# Fitting a nanobody to an acyl carrier protein

This site on the acyl carrier protein from Myceligenerans mixes nonpolar side chains, exposed backbone and charges of both signs. A binder has to cover the greasy surface while compensating polar groups for the water they lose.

Target sequence: MSSLDDTTERYIKNLICDILDVNPSDVSETSPLARHGADSLATIEIITRLEQTLGITIERQDVPRMADLAGVYDVVAEAGRRKD

Starting nanobody (VHH): QVQLQESGGGLVMTGGSLRLSCAVSGRPLFLLNVAWFRQAPGKEREFVSGMRIAFRVTYSADSVKDRFTISRDKTKNTVYLQMNSLKPEDTAVYYCAARPINVNLRLSDIDSYAYWGQGTQVTVSS

Here is the predicted structure of the unmutated complex.
Amino acid sequence: MSSLDDTTERYIKNLICDILDVNPSDVSETSPLARHGADSLATIEIITRLEQTLGITIERQDVPRMADLAGVYDVVAEAGRRKD
Amino acid sequence: QVQLQESGGGLVMTGGSLRLSCAVSGRPLFLLNVAWFRQAPGKEREFVSGMRIAFRVTYSADSVKDRFTISRDKTKNTVYLQMNSLKPEDTAVYYCAARPINVNLRLSDIDSYAYWGQGTQVTVSS
Repeated sequence: MSSLDDTTERYIKNLICDILDVNPSDVSETSPLARHGADSLATIEIITRLEQTLGITIERQDVPRMADLAGVYDVVAEAGRRKD
Repeated sequence: QVQLQESGGGLVMTGGSLRLSCAVSGRPLFLLNVAWFRQAPGKEREFVSGMRIAFRVTYSADSVKDRFTISRDKTKNTVYLQMNSLKPEDTAVYYCAARPINVNLRLSDIDSYAYWGQGTQVTVSS
């Protein structure tokens, strides 16, 4: 279960699906994003857009965990809970 | 542009409760950090409680953390401050403030907030 607000999860899913040009209804939380067209360039764009819109920093070491929506939600939630 | 409108202030007896509202327009709450500050007569404006909406992160000043709770209602784009066990020293004008969401800024950093409401008076009598 994600610690993100549900509006935030919907926002993330829609952002990713928009970048990948796929229908959100076709993407489950656990289906690999690579099967929906997430290559290296798309992944960089996803990270950049998430960092810019949510005011977070996604660490390079966490990028491999972003292979599906569940992993993206976890990485984003952890980044949003950082103390400065 | 973001606009904030506080409401719910008033006169209440010591030990009583009050709920303040901050209606936010111009941006959805999940893209904001929202915080409450207060200013008593002759004192500086001080942090009360704040929230990073998207991440369900809240932080409250030690003086109120066991008595005050910040929350939100997404359908009304509104943030609340529930104030319980009120004391005369809680008497102040309460302000709602907002800024774009940023995890690298402390919620208590008064100078980081770009948008402010007009304030609502809370008076706690003995």

All structures and binding outcomes here come from computation, not experiment. Numbering is sequential along each chain and follows no antibody scheme. Every replacement is made in the binder, starting from the current lead, the best design so far.

## 1. Phe30Leu

Phe30 in CDR1 rests against target Thr7 and Tyr11. Would Phe30Leu be a step backward?

Result: No, a predicted step forward, and it becomes the current lead. Leu30 keeps only the Tyr11 contact. Binder Arg56 gains a hydrogen bond to the target's Ser3 backbone, while binder Ala54 loses its bond to target Asp5 and binder Lys74 loses its salt bridges. These contacts do not readily explain the gain.

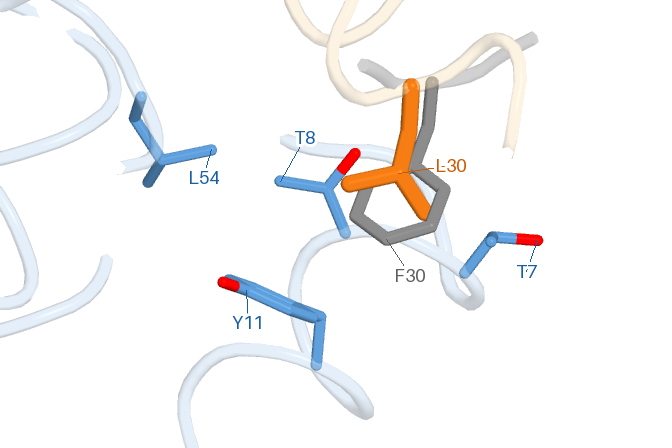
Phe30Leu, old side chain gray and new orange, with target Thr7, Thr8, Tyr11 and Leu54 in blue. Only one of the repeated predictions is pictured each time, with dashes for its possible hydrogen bonds; only those that persist from model to model count as bonds in the text.

## 2. Leu30Tyr

Leu30 touches target Tyr11. Which should bind more strongly, Leu30Tyr or the current lead?

Result: The current lead, by prediction. Tyr30 reaches target Thr7 and Tyr11, as phenylalanine did, and the bond to target Ser3 disappears. An aromatic ring seems to suit this spot less than leucine does.

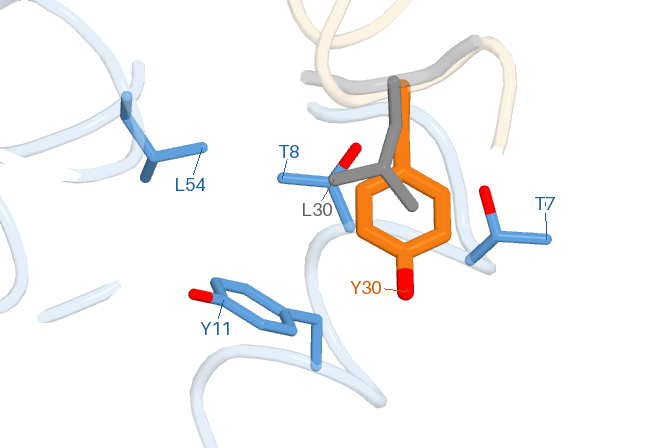
Leu30Tyr with target Thr7, Thr8, Tyr11 and Leu54.

## 3. Arg52Gly

Arg52 in CDR2 hydrogen-bonds to the backbone of target Arg82. Does Arg52Gly leave binding better or worse?

Result: Far worse in the model, which cannot place the variant reliably. Glycine removes the side chain's reach and may also loosen the loop.

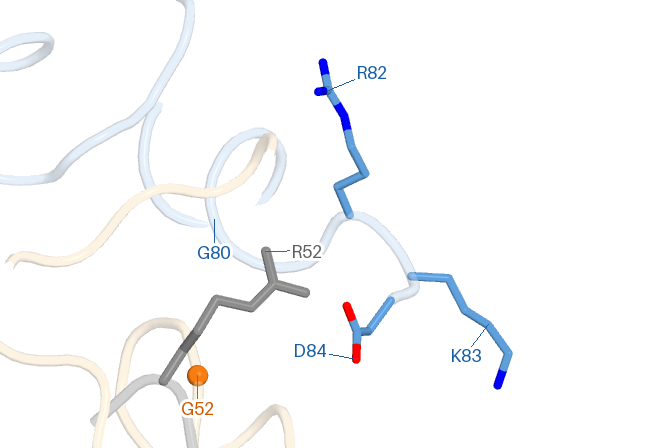
Arg52Gly, laid onto the earlier pose, with target Gly80, Arg82, Lys83 and Asp84.

## 4. Arg56Asp

Arg56 in CDR2 hydrogen-bonds to the backbone of target Ser3. Would Arg56Asp set the binder back?

Result: No, predicted binding improves, and the replacement is kept. Asp56 sits near target Asp5, normally an unfavorable pairing, but framework Lys74 now lies against Asp5 and regains a salt bridge to it. That recovery may outweigh the repulsion.

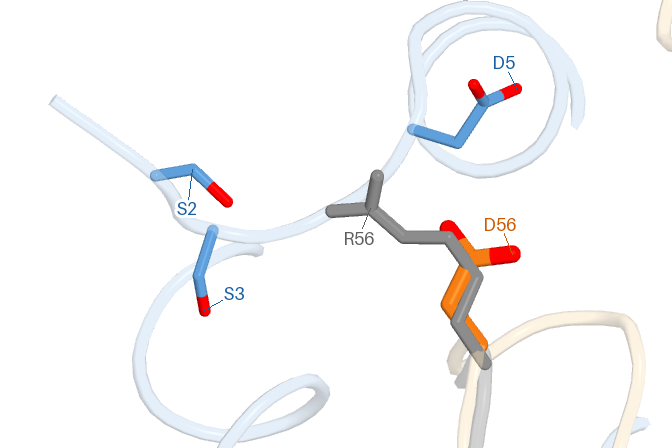
Arg56Asp with target Ser2, Ser3 and Asp5.

## 5. Asn104His

Asn104 in CDR3 only grazes target Thr57 and Arg82. How does Asn104His rank against the current lead?

Result: The lead is expected to bind more strongly. His104 meets target Gly55 and the binder shifts, gaining some contacts but losing hydrogen bonds to target Arg82 and Thr8. Accommodating the ring may cost more than it returns.

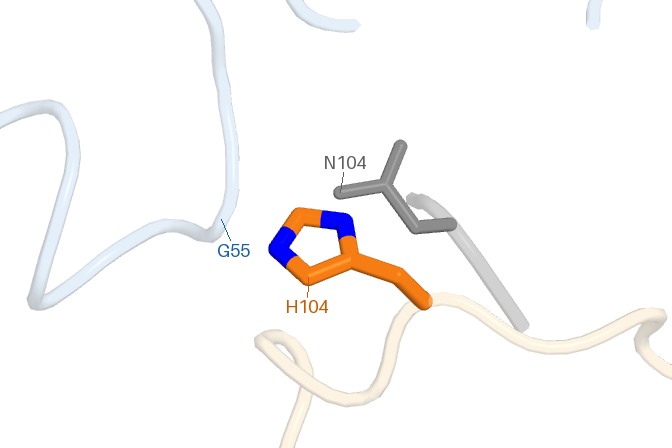
Asn104His with target Gly55, the old binder laid onto the new pose.

## 6. Arg106Tyr

Arg106 in CDR3 lies against target Asp84. Is binding better or worse with Arg106Tyr?

Result: Worse, as computed. Tyr106 finds no lasting partner, and a shifted pose brings binder Arg52 near the like charge of target Lys83. Arginine probably suits the target's acidic end better.

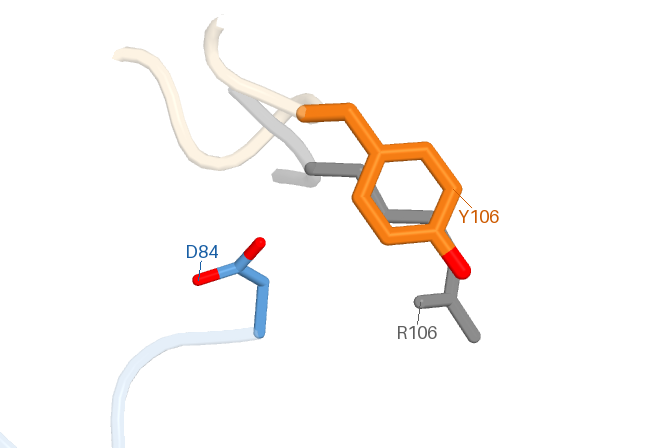
Arg106Tyr with target Asp84.

## 7. Val103Met

Val103 in CDR3 contacts target Ile56 and Gly80 and bonds backbone to backbone with target Gly55. Would Val103Met be a step backward?

Result: Yes, predicted binding worsens sharply. Met103 keeps these contacts, but binder Arg52 loses its bonds to target Gly80 and Arg82, and binder Arg106 leaves target Asp84. The longer side chain may crowd the target's C-terminal stretch.

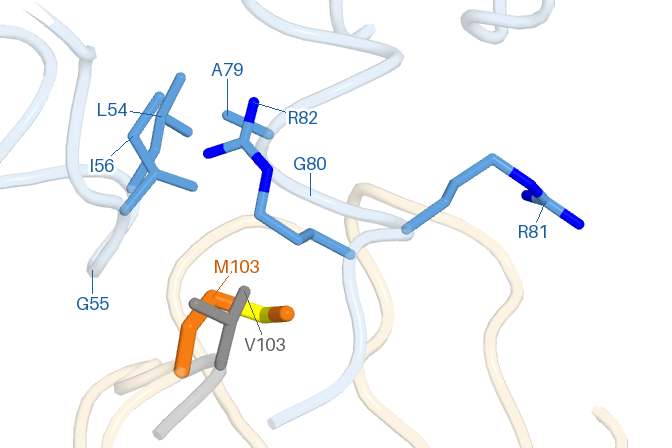
Val103Met with target Gly55, Ile56, Gly80 and their neighbors.

## 8. Leu30Ala

The current lead still sets Leu30 against target Tyr11. Which binds more strongly, Leu30Ala or the lead?

Result: The lead, by a wide predicted margin. Ala30 loses Tyr11 and merely brushes target Thr8 and Leu54. Taken with the aromatic residues tried here, this suggests a preference for a medium-sized aliphatic side chain.

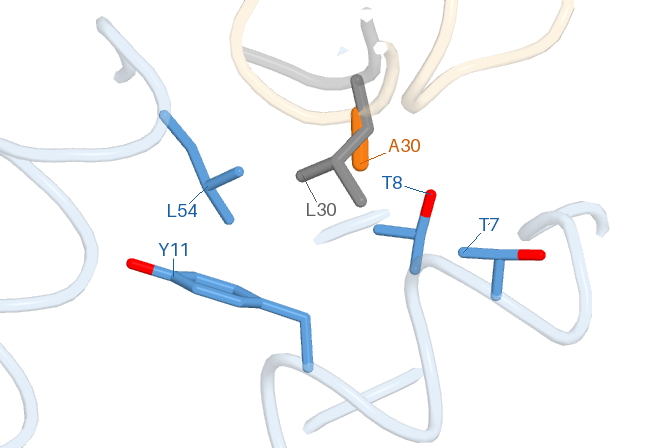
Leu30Ala with target Thr7, Thr8, Tyr11 and Leu54.

## 9. Val57Ile

Val57 in CDR2 leans on target Arg81. Does Val57Ile help or hurt binding?

Result: It is predicted to hurt. Although larger, Ile57 makes only faint contact with target Gly80 and Arg81, and binder Arg52 loses its bond to Gly80. The extra carbon may spoil a close fit.

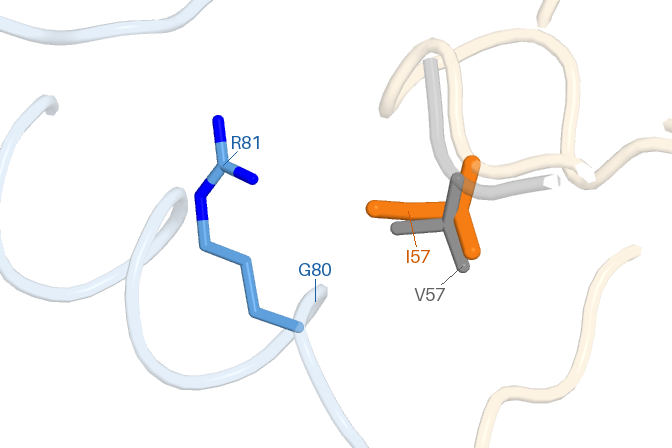
Val57Ile with target Gly80 and Arg81.

## 10. Phe55Gly

Phe55 in CDR2 nestles among target Leu4, Ile56, Val76 and Gly80, its backbone hydrogen-bonded to target Arg81. Would Phe55Gly be a setback?

Result: Yes, modelled binding falls steeply, and no dependable arrangement of the complex emerges. Removing the ring presumably empties a hydrophobic pocket that anchors the binder.

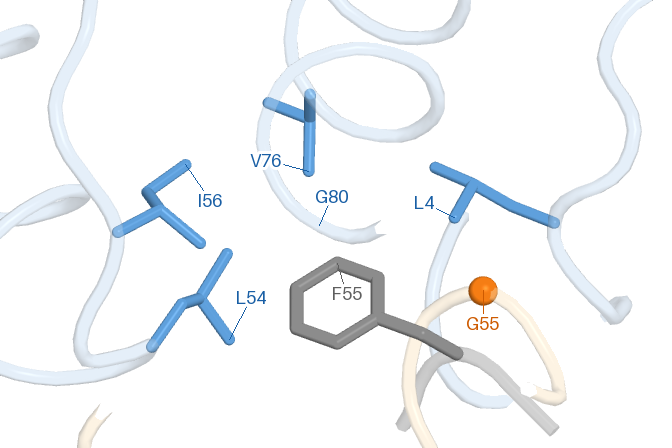
Phe55Gly with target Leu4, Leu54, Ile56, Val76 and Gly80.

## 11. Asn102His

Asn102 in CDR3 lightly brushes target Gly55. Which is stronger, Asn102His or the current lead?

Result: The lead is predicted to be far stronger. His102 skims target Gln52 through Gly55 and Lys83. The pose moves, binder Phe55 loses target Leu4, and binder Arg52 loses its bonds to the target backbone. Added bulk here seems to displace better contacts elsewhere.

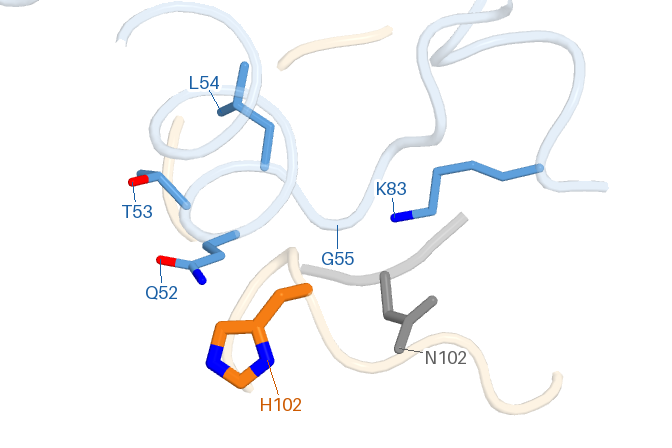
Asn102His with target Gln52, Thr53, Leu54, Gly55 and Lys83.

## 12. Phe55Trp

Phe55 occupies the pocket lined by target Leu4, Ile56, Val76 and Gly80. Does Phe55Trp leave binding better or worse?

Result: Much worse, by prediction. Trp55 adds target Leu54 and Ala77 and hydrogen-bonds to the Val76 backbone, though the bond to target Arg81 goes. The richer contacts do not explain the drop, but the larger ring may strain the fit.

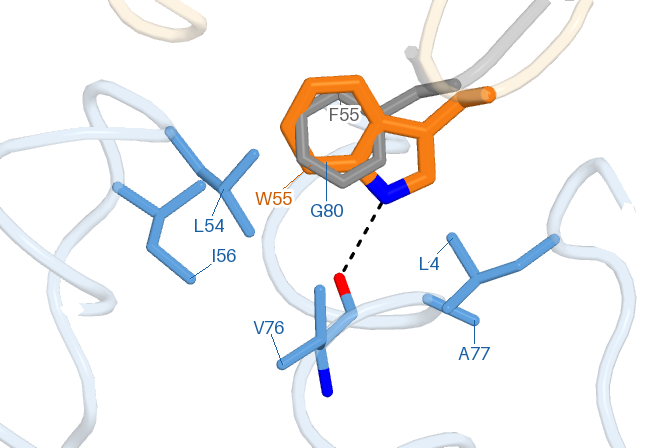
Phe55Trp with target Leu4, Leu54, Ile56, Val76, Ala77 and Gly80.

## 13. Val103Ile

Val103 sits against target Ile56 and Gly80, its backbone paired with target Gly55. Would Val103Ile lose ground?

Result: Yes, computed binding worsens, though less than with methionine. Ile103 keeps these contacts and adds target Arg82, but binder Arg52 releases target Gly80 and binder Arg106 releases target Asp84. Again, the space seems sized for valine.

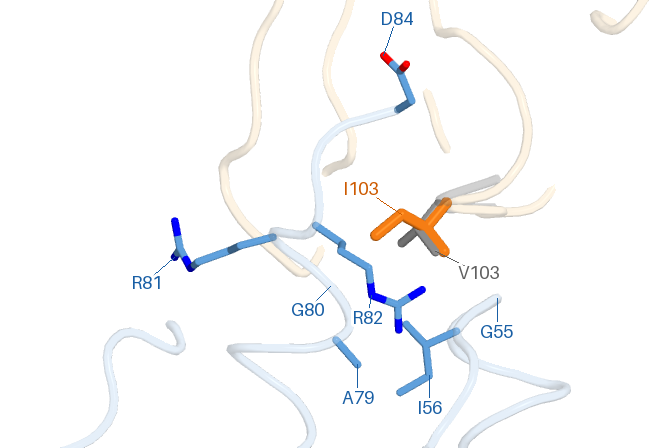
Val103Ile with target Gly55, Ile56, Gly80, Arg82 and their neighbors.

## 14. Leu31Val

Leu31 in CDR1 contacts target Tyr11. How does Leu31Val compare with the current lead?

Result: The lead binds more strongly in the model. Val31 loses Tyr11 and scarcely reaches target Thr53, and contacts gained elsewhere do not compensate. Valine is probably too short.

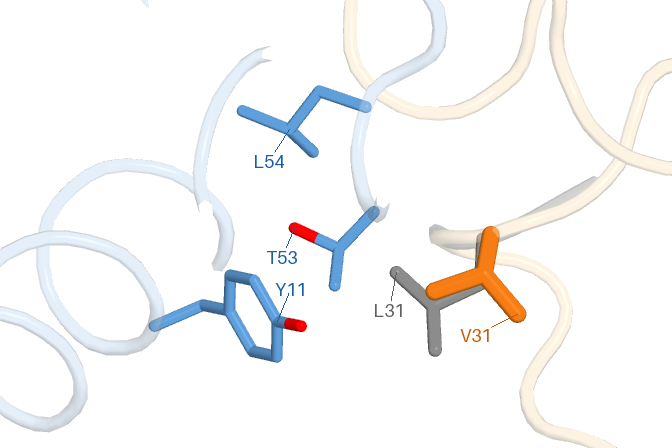
Leu31Val with target Tyr11, Thr53 and Leu54.

## 15. Asn102Ser

Asn102 makes only glancing contact with target Gly55. Is binding better or worse with Asn102Ser?

Result: Neither; predicted binding is about equal, and the lead keeps asparagine. Ser102 grazes Gly55 in the same way. This position apparently accepts a small polar residue more readily than histidine's ring.

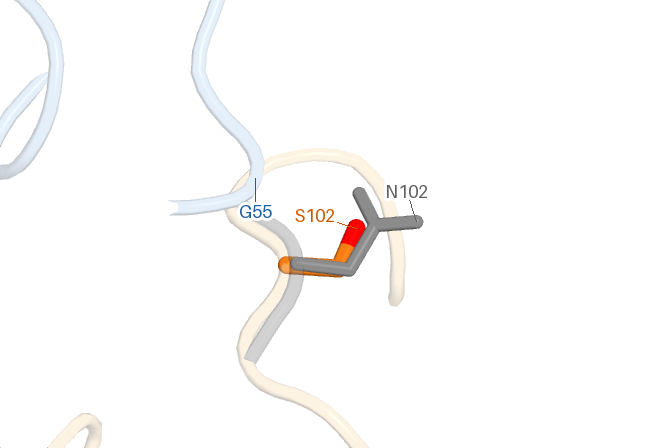
Asn102Ser with target Gly55.

## 16. Ile101Pro

Ile101 in CDR3 rests on target Leu54. Would Ile101Pro be a step backward?

Result: No, a predicted step forward, and it joins the current lead. Pro101 keeps the Leu54 contact, and binder Leu31 gains target Thr53. Binder Arg52 trades its bonds to the target backbone for a salt bridge with target Asp84, which binder Arg106 leaves. Proline may hold CDR3 in a favorable shape, though contacts alone cannot establish that.

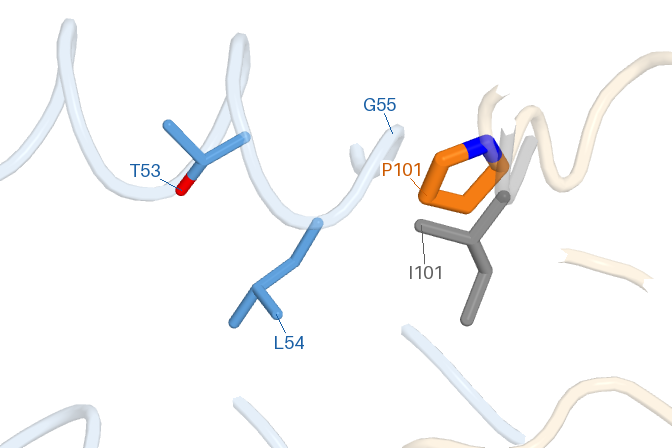
Ile101Pro with target Thr53, Leu54 and Gly55.

## 17. Arg52Asp

Arg52 now pairs with target Asp84. Which binds more strongly, Arg52Asp or the current lead?

Result: The lead, as modelled. Asp52 has no stable contact with the target, and binder Val57 loses target Arg81. Like glycine, aspartate lacks the length and positive charge that seem useful here.

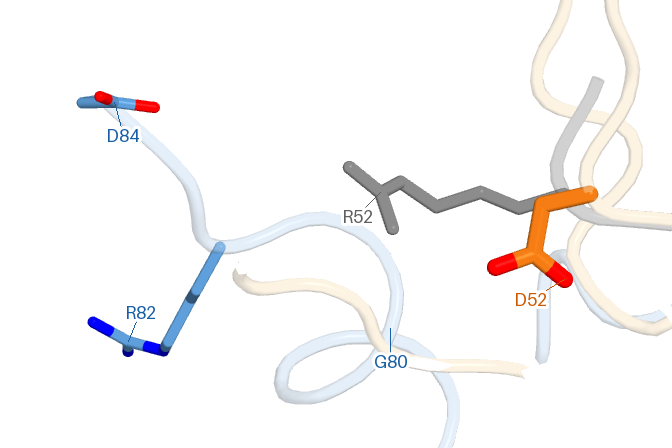
Arg52Asp with target Gly80, Arg82 and Asp84.

## What the predictions favor

The best design overall is Phe30Leu/Arg56Asp/Ile101Pro, predicted to bind far better than the starting nanobody, with a confidently modelled interface.

Final sequence: QVQLQESGGGLVMTGGSLRLSCAVSGRPLLLLNVAWFRQAPGKEREFVSGMRIAFDVTYSADSVKDRFTISRDKTKNTVYLQMNSLKPEDTAVYYCAARPPNVNLRLSDIDSYAYWGQGTQVTVSS

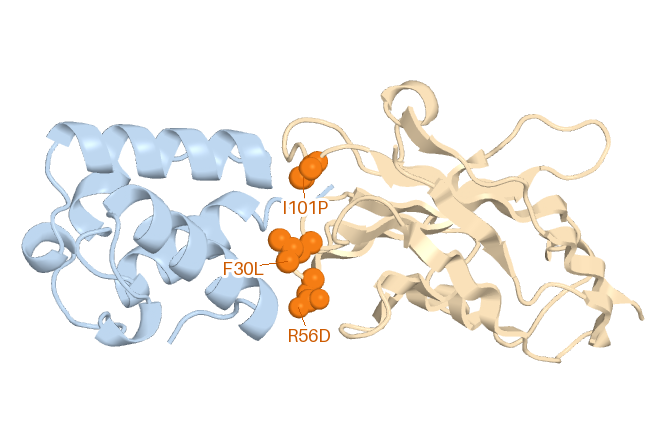
The final complex, target pale blue and binder pale orange, with the Phe30Leu/Arg56Asp/Ile101Pro side chains as orange spheres.

The predictions favor a nonpolar core of closely matched sizes. On the binder, that means phenylalanine at 55 for the target's Leu4, Ile56 and Val76 pocket, valine at 103 where the backbone pairs with target Gly55, and valine at 57 against target Arg81. Leucines at 30 and 31 cover target Tyr11, and proline at 101 meets target Leu54.

Around this core, they favor basic residues that reach the target's acids: binder Arg52 for target Asp84, and binder Arg72 and Lys74 for target Asp5. Charge needs judging in context, since aspartate outperforms arginine at binder position 56 despite lying near that same Asp5.

The changes to avoid in the binder, by these predictions, are removing the side chain at 52 or 55, making 52 acidic, shortening 30 or 31, enlarging 55, 57 or 103, and placing aromatic rings at 30, 102, 104 or 106. At this site, a side chain that touches more of the target often scores no advantage over one that fits.